Side-chain substitutions in a minibinder designed against NrdH-redoxin

The target is NrdH-redoxin from Kocuria.

Target sequence: MSTLPAGPAVTLLTRPGCHLCEAARAAVARVTGDLGLGWTELDVDQDPELARRHAEEIPVVLVDGVPRDFWQIDERRLTRLLRERLAG

Starting minibinder sequence: SAARRRAILRAARRMGRRLFREMKRLLGDGLSDFDIKVETYAILRNAFPEAPLEDLFEIAKRLR

The two are predicted to dock like this:
């Protein structure tokens, strides 16, 4: 039996046709997978407010609702950020 | 520290404009303006670790 540990909420905002989004998914999946965390993907086109708010910044990774990186996700920085939040 | 933050951001804007201009000159037939901005952002965040990422991101978005 496995359980996911409680931890920071990691969300990747994406859009259909976004040529950077596949690499962003892979980056987030690797970082969260290495740390035993889950993550969620939200398609901004399903929510007009999200689409307007993030129009020119997709993909963006949010941690606990706060944008932490854009476009090309820096895996080392994201790993360090998430480790710090897990330790606290 | 407002004065220091302004100085850092002025330096980031100067570097961003230089990088965008040079990459467009060297790679403009192979990369879109958007892709050049993406690469410039990546360089700026490494060059200016003390600057807030949102400010560096806005600098990169506005490059022309």
């Amino acid at each position: 039996m496995s359980t996911l540990p409680a931890g920071p909420a990691v969300t990747l905002l994406t859009r259909p046709g976004c040529h950077l989004c596949e690499a962003a998914r892979a980056a987030v999946a690797r970082v969260t997978g290495d740390l035993g965390l889950g993550w969620t993907e939200l398609d901004v086109d399903q929510d007009p407010e999200l689409a307007r708010r993030h129009a020119e910044e997709i993909p963006v990774v949010l941690v606990d609702g706060v944008p932490r990186d854009f476009w090309q996700i820096d895996e080392r920085r994201l790993t360090r950020l998430l480790r710090e939040r897990l330790a606290g | 520290s407002a004065a220091r933050r302004r100085a850092i951001l002025r330096a980031a804007r100067r570097m961003g404009r230089r990088l965008f201009r040079e990459m467009k000159r060297l790679l403009g037939d192979g990369l879109s303006d958007f892709d050049i901005k993406v690469e410039t952002y990546a360089i700026l965040r490494n060059a200016f670790p003390e600057a807030p990422l949102e400010d560096l991101f806005e600098i990169a978005k506005r490059l022309r």

All structures and effects on binding described here come from computational prediction, not from laboratory measurement.

1. The first candidate carries K37V, in helix 2 of the binder. Its predicted affinity is lower than that of the starting design, which remains the current lead. Binder Lys37 rests against target Trp71, whereas the valine variant cannot be placed reliably on the target. The long hydrocarbon portion of a lysine can lie along an indole ring, and a short, branched valine may lack that reach or suit the helix less well.

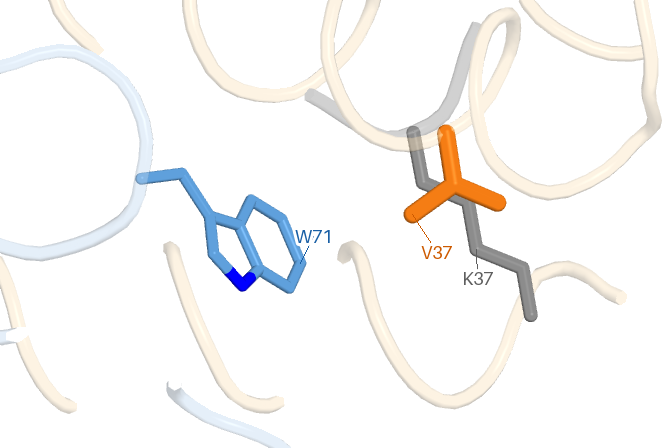
K37V beside target Trp71, with the old side chain in gray, the new one in orange and the target residue in blue. Here and below, any dashes link polar atoms that lie close in one sampled model; the discussion ignores those that don't recur across predictions.

2. For V38R, also in helix 2, the computed consequence for complex formation is a large loss. Binder Val38 nestles among target Leu20, Trp71 and Gln72, and with arginine no dependable binding arrangement emerges. A long, charged side chain probably fits poorly into this largely nonpolar space, where it would have to shed water without an acidic partner in return.

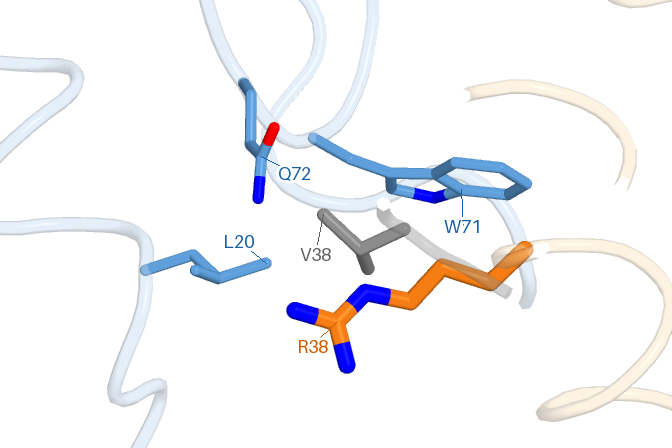
V38R with target Leu20, Trp71 and Gln72.

3. With V38R and F57A together, predicted affinity is greatly diminished versus the current lead. Binder Phe57, in helix 3, lies against target Glu57, Phe70 and Trp71, but the modelled complex of the double variant is too uncertain to show what alanine does there. Since V38R alone already produces a large loss, this candidate says little about F57A.

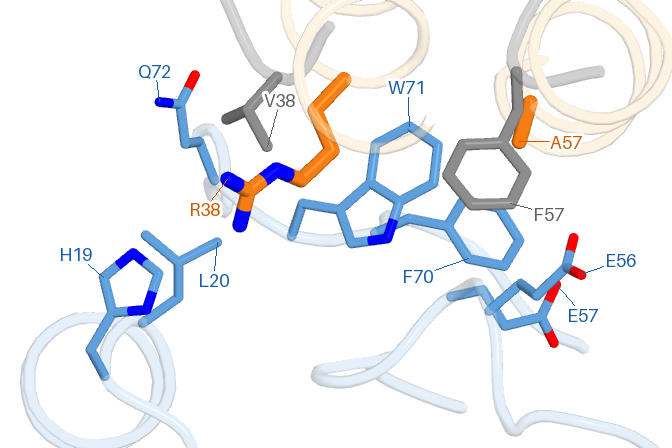
V38R and F57A with nearby target residues, including Leu20, Glu57, Phe70 and Trp71.

4. Incorporating F34H in helix 2 is expected to leave affinity about the same. Binder Phe34 touches target His19, Leu20 and Trp71, while the smaller, more polar histidine keeps only Trp71. Elsewhere, binder Leu53 meets target Asp69 and binder Lys61 leaves Trp71. A ring against the tryptophan may be enough at position 34, but the substitution offers no advantage and is not carried forward.

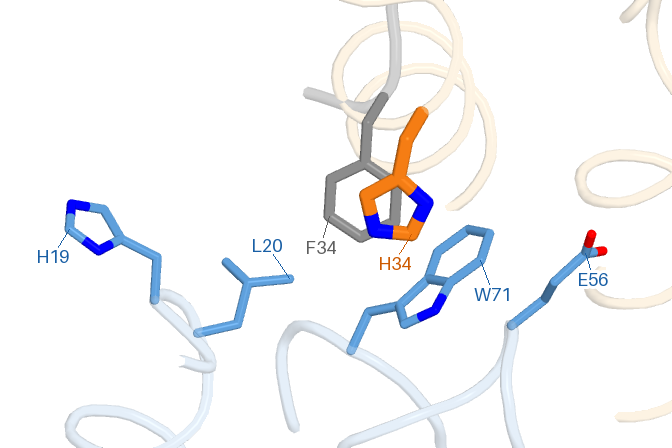
F34H with target His19, Leu20, Glu56 and Trp71.

5. Of the current lead and the V38H variant, the better predicted binder is the current lead. The valine's fit against target Leu20, Trp71 and Gln72 gives way to a poorly defined complex. The loss is milder than with arginine, which would be consistent with histidine being shorter and mostly uncharged, though still bulkier and more polar than valine.

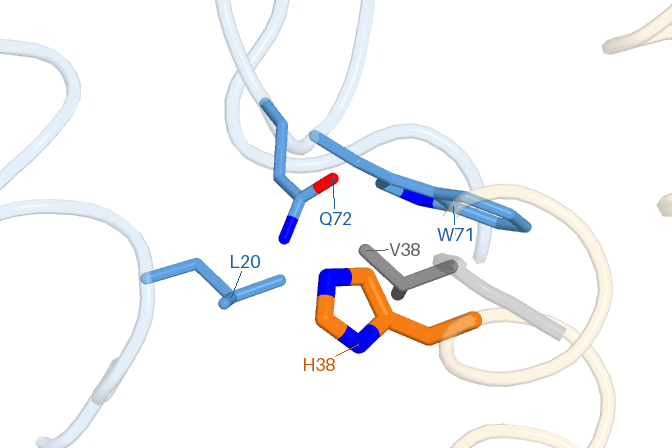
V38H with target Leu20, Trp71 and Gln72.

6. The candidate combining V38Y and F57A seems, by prediction, to have far lower affinity than the current lead. Both original binder residues touch target Trp71, and no trustworthy placement is found once they are replaced. A tyrosine ring may overfill the space that valine occupies, although its effect cannot be separated from that of removing the ring at position 57.

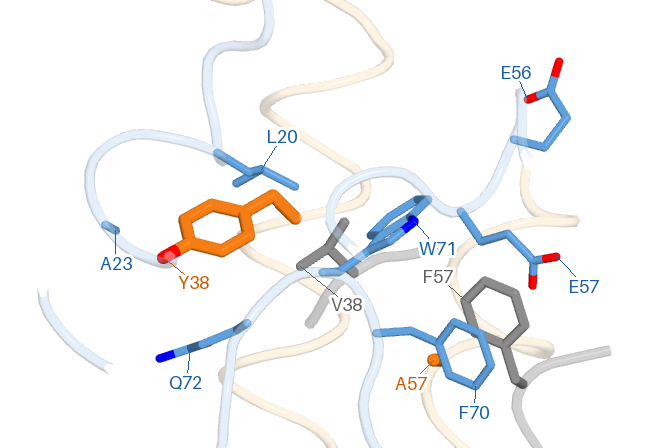
V38Y and F57A with nearby target residues, including Leu20, Phe70, Trp71 and Gln72.

7. Pairing F34N with A42F, both in helix 2, brings a large loss in modelled complex formation. In the current lead, Phe34 covers target His19, Leu20 and Trp71, and Ala42 only grazes target Gln72; the variant's contacts are unresolved. Asparagine removes an aromatic surface, while phenylalanine adds bulk where there may be little room. Either or both could be responsible.

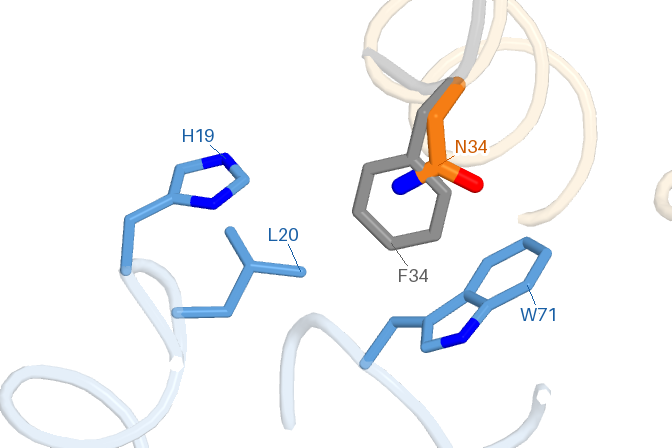
F34N, superimposed on the earlier design's pose, with target His19, Leu20 and Trp71.

8. With L53V, in helix 3, predicted affinity is improved over the current lead. Binder Leu53 leans on target Arg77, whereas Val53 sits against Arg68 and Phe70 in a target strand. Binder Arg45 also gains packing against target Asp69, although the hydrogen bond from binder Asp35 to target His19 and the contact of binder Lys61 with target Trp71 disappear. The shorter nonpolar side chain plausibly lets the helix settle against the strand. This candidate becomes the current lead.

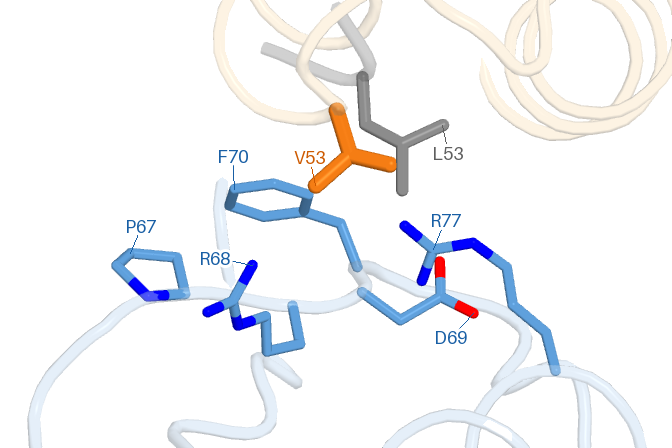
L53V with target Pro67, Arg68, Asp69, Phe70 and Arg77.

9. Incorporating R45E in helix 2 is predicted to reduce affinity sharply. Binder Arg45 forms a salt bridge with target Asp69, donates a hydrogen bond to the backbone of target Gln72, and lies alongside target Arg77. The glutamate variant has no convincing bound arrangement. The likely reason is that charge reversal sets an acid against Asp69 and also removes the hydrogen-bond donor.

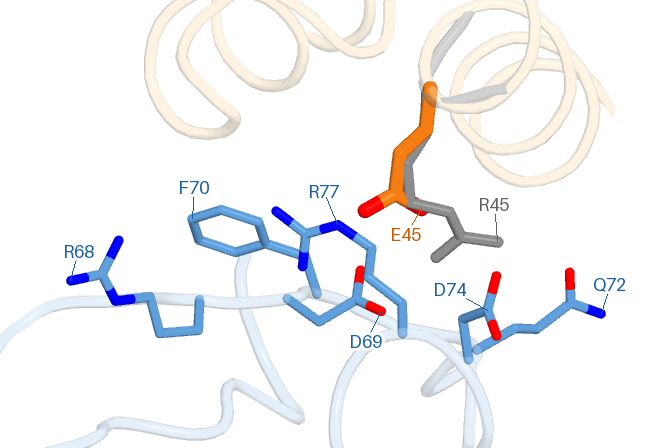
R45E, superimposed on the earlier design's pose, with target residues including Asp69, Gln72, Asp74 and Arg77.

10. Between the current lead and a candidate bearing V38A and A42Y, the predictions favor the current lead by a wide margin. Binder Val38 now contacts target Trp71 and Gln72, and binder Ala42 only brushes the latter. Where the variant would sit is unclear. Alanine could leave a gap beside the tryptophan and tyrosine could crowd the glutamine, but neither substitution is examined alone.

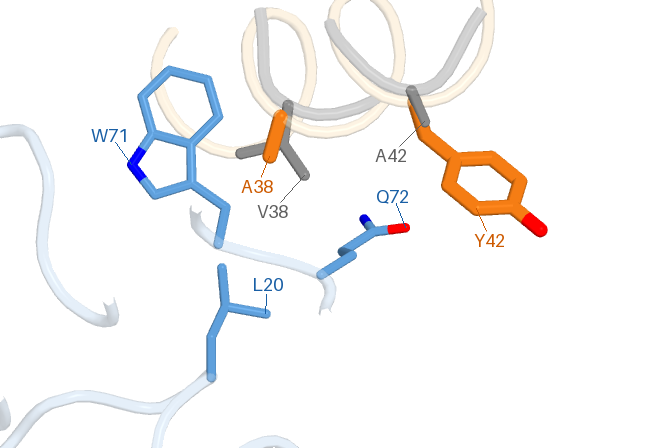
V38A and A42Y with target Leu20, Trp71 and Gln72.

11. The L56I variant appears to have about the same computed affinity as the current lead. Neither leucine nor isoleucine at this helix 3 position keeps a consistent contact with the target, so a neutral exchange is unsurprising. Binder Tyr41 gains a hydrogen bond to the backbone of target Phe70, while binder Arg45 approaches the similarly charged target Arg77. Leucine is kept.

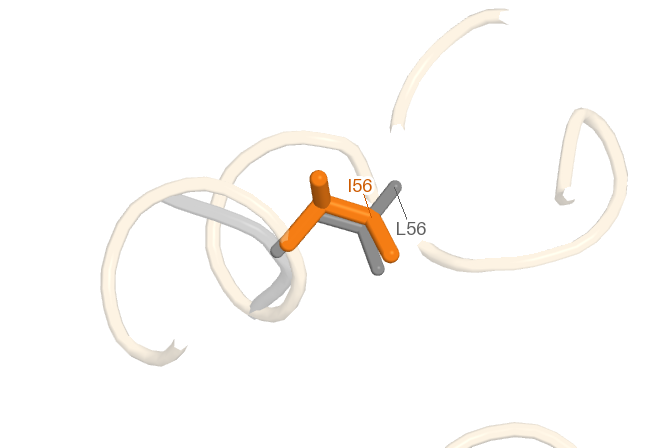
L56I, with no target residue near enough to be drawn.

12. For R45K, the modelled consequence for complex formation is little or no difference. Lysine preserves the salt bridge to target Asp69 and the hydrogen bond to the target Gln72 backbone, but gives up arginine's packing against target Asp69 and Arg77. Binder Val53 now reaches Arg77, and binder Asp35 regains its hydrogen bond to target His19. Set beside R45E, this suggests that a positively charged donor matters more than arginine's particular shape. The current lead retains arginine.

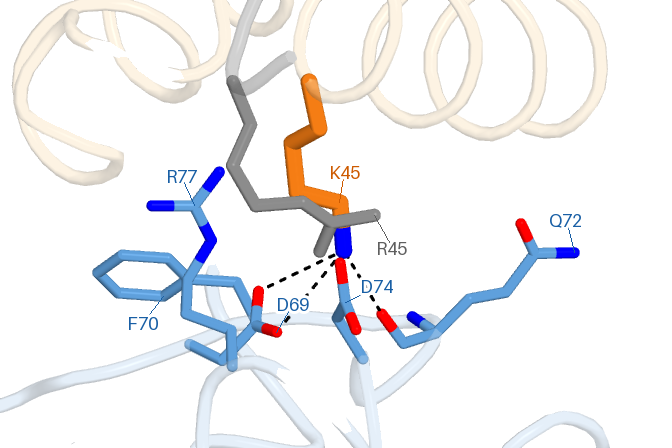
R45K with target Asp69, Phe70, Gln72, Asp74 and Arg77.

13. With F57Y, the predicted affinity of the current lead is roughly retained. Tyrosine meets target Glu57, Phe70 and Trp71 just as phenylalanine does, while binder Lys37 loses touch with Trp71. The added hydroxyl finds no hydrogen-bond partner on the target, which may explain why it brings no benefit. The substitution is not adopted.

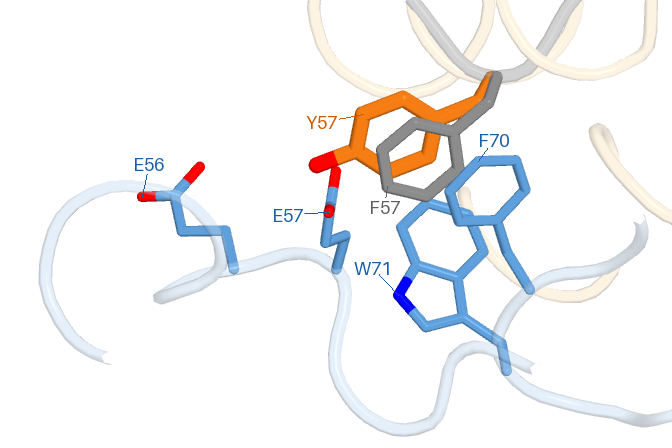
F57Y with target Glu56, Glu57, Phe70 and Trp71.

14. Incorporating V38N and R45Y together is expected to lower affinity greatly. No well-defined complex results, so the explanation must be inferred from the old contacts. Asparagine puts a polar amide where valine meets target Trp71 and Gln72, and uncharged tyrosine cannot reproduce the salt bridge to target Asp69. How the loss divides between them is unknown.

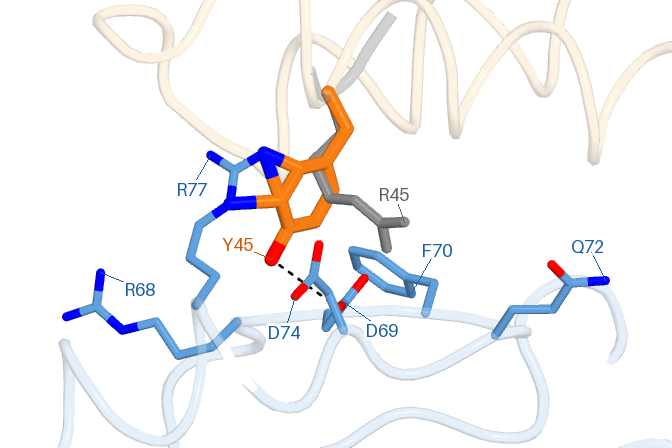
R45Y with nearby target residues, including Asp69, Gln72, Asp74 and Arg77.

15. Of the F57R variant and the current lead, the latter is by far the better predicted binder. Phenylalanine's contacts with target Glu57, Phe70 and Trp71 have no reliable counterpart in the variant. Arginine could in principle pair with the glutamate, but placing a long, charged group against the target's aromatic rings apparently costs more than such pairing could return.

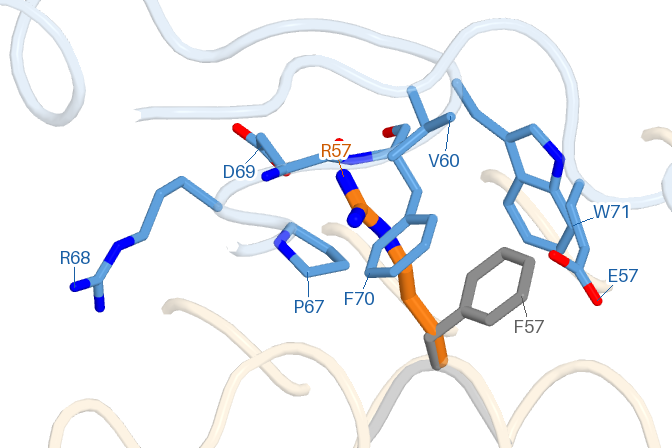
F57R, superimposed on the earlier design's pose, with target residues including Glu57, Phe70 and Trp71.

16. The candidate with D35E in helix 2 and F57A in helix 3 shows far higher predicted affinity than the current lead, and replaces it. Binder Asp35 only skims target His19, and Glu35 has no persistent partner. Binder Ala57 keeps target Phe70 and Trp71 but no longer touches target Glu57. Binder Lys61 returns to Trp71 as binder Lys37 leaves it, binder Tyr41 hydrogen-bonds to the Phe70 backbone, and binder Arg45 nears the positive charge of target Arg77. Removing the ring may let helix 3 sit closer, but neither substitution is isolated, so the gain belongs to the pair. The earlier losses involving F57A probably reflect the accompanying changes at position 38.

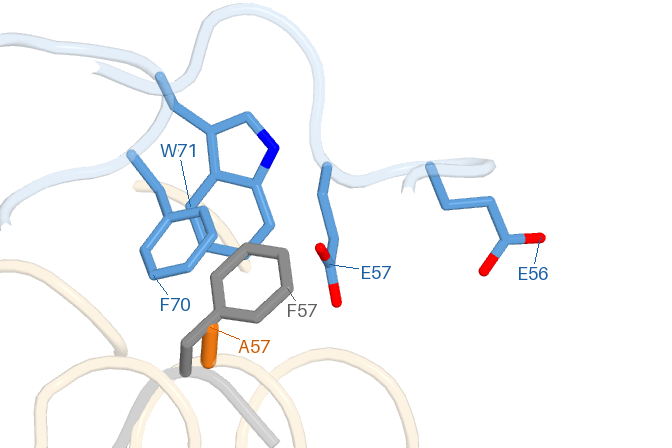
F57A with target Glu56, Glu57, Phe70 and Trp71.

17. For V38F combined with K61I, the computed result is a large loss in complex formation. In the current lead, Lys61 of helix 3 lies against target Glu56 and Trp71 and forms a salt bridge with target Glu57, while Val38 meets target Trp71 and Gln72. The variant's position is uncertain. Isoleucine cannot make the salt bridge and phenylalanine may be too large for the valine's site, so both substitutions could contribute.

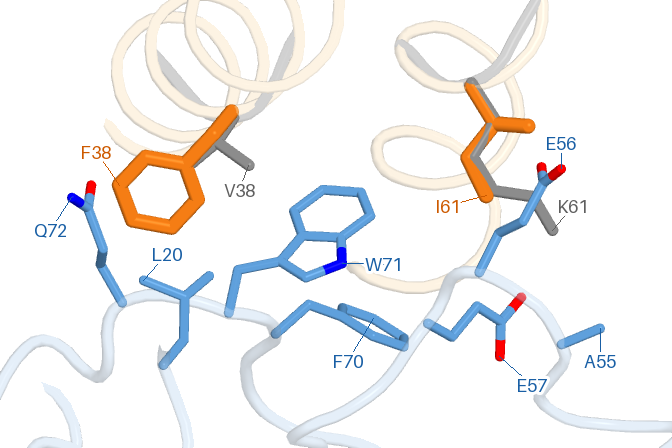
K61I and V38F, superimposed on the earlier design's pose, with target residues including Glu56, Glu57, Trp71 and Gln72.

18. With A57V, predicted affinity is improved over the current lead, and the substitution is kept. Like alanine, valine contacts target Phe70 and Trp71, and its extra methyl groups probably fill the space more completely without the bulk of a ring. Binder Ala60 now touches Trp71, and binder Lys61 donates a hydrogen bond to the backbone of target Ala55. Binder Arg45 gives up a salt bridge with target Asp74 but also escapes the nearby like charge of target Arg77.

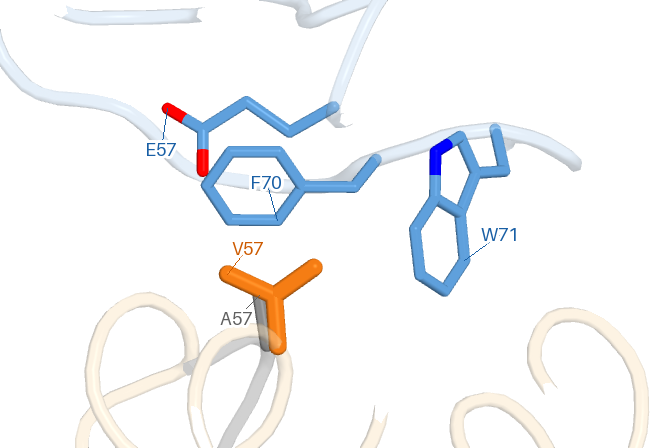
A57V with target Glu57, Phe70 and Trp71.

The best design overall is candidate 18, which differs from the start by D35E, L53V and F57V and is predicted to bind far better.

Final sequence: SAARRRAILRAARRMGRRLFREMKRLLGDGLSDFEIKVETYAILRNAFPEAPVEDLVEIAKRLR

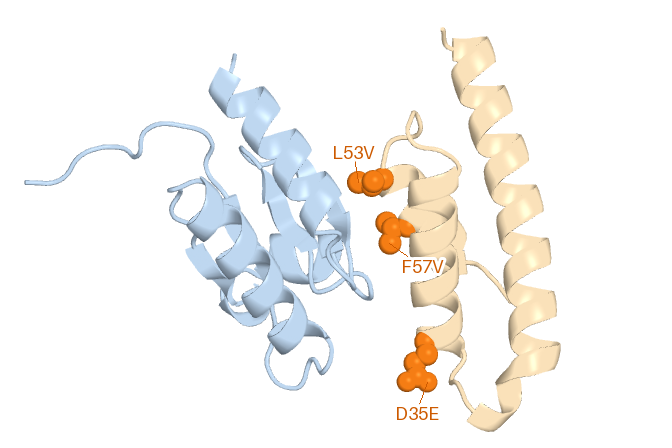
The whole final complex, with the target in pale blue, the binder in pale orange and side chains that differ from the start as orange spheres.

The predictions favor a binder that surrounds target Phe70 and Trp71 with closely fitting nonpolar side chains. Compact valines suit binder positions 38, 53 and 57, and every candidate that replaces Val38 fares worse. Position 34 accepts either phenylalanine or histidine against Trp71, and binder Ala60 adds to the packing around that ring.

Around this core, the predictions favor polar groups matched to the target's acids and backbone. Binder position 45 calls for arginine or lysine to engage target Asp69 and the Gln72 backbone. Binder Lys61 pairs with target Glu57, although its contribution is never isolated. Binder Tyr41 hydrogen-bonds to target Asp69 and the Phe70 backbone while touching the aromatic core, and binder Glu39 hydrogen-bonds to target Gln72; neither is varied, so their value is inferred from contacts alone.

The predictions disfavor larger polar or charged residues at binder position 38, an acid at 45, arginine at 57 and valine in place of Lys37. Aromatic residues at 42 are also suspect, though that evidence comes only from paired substitutions.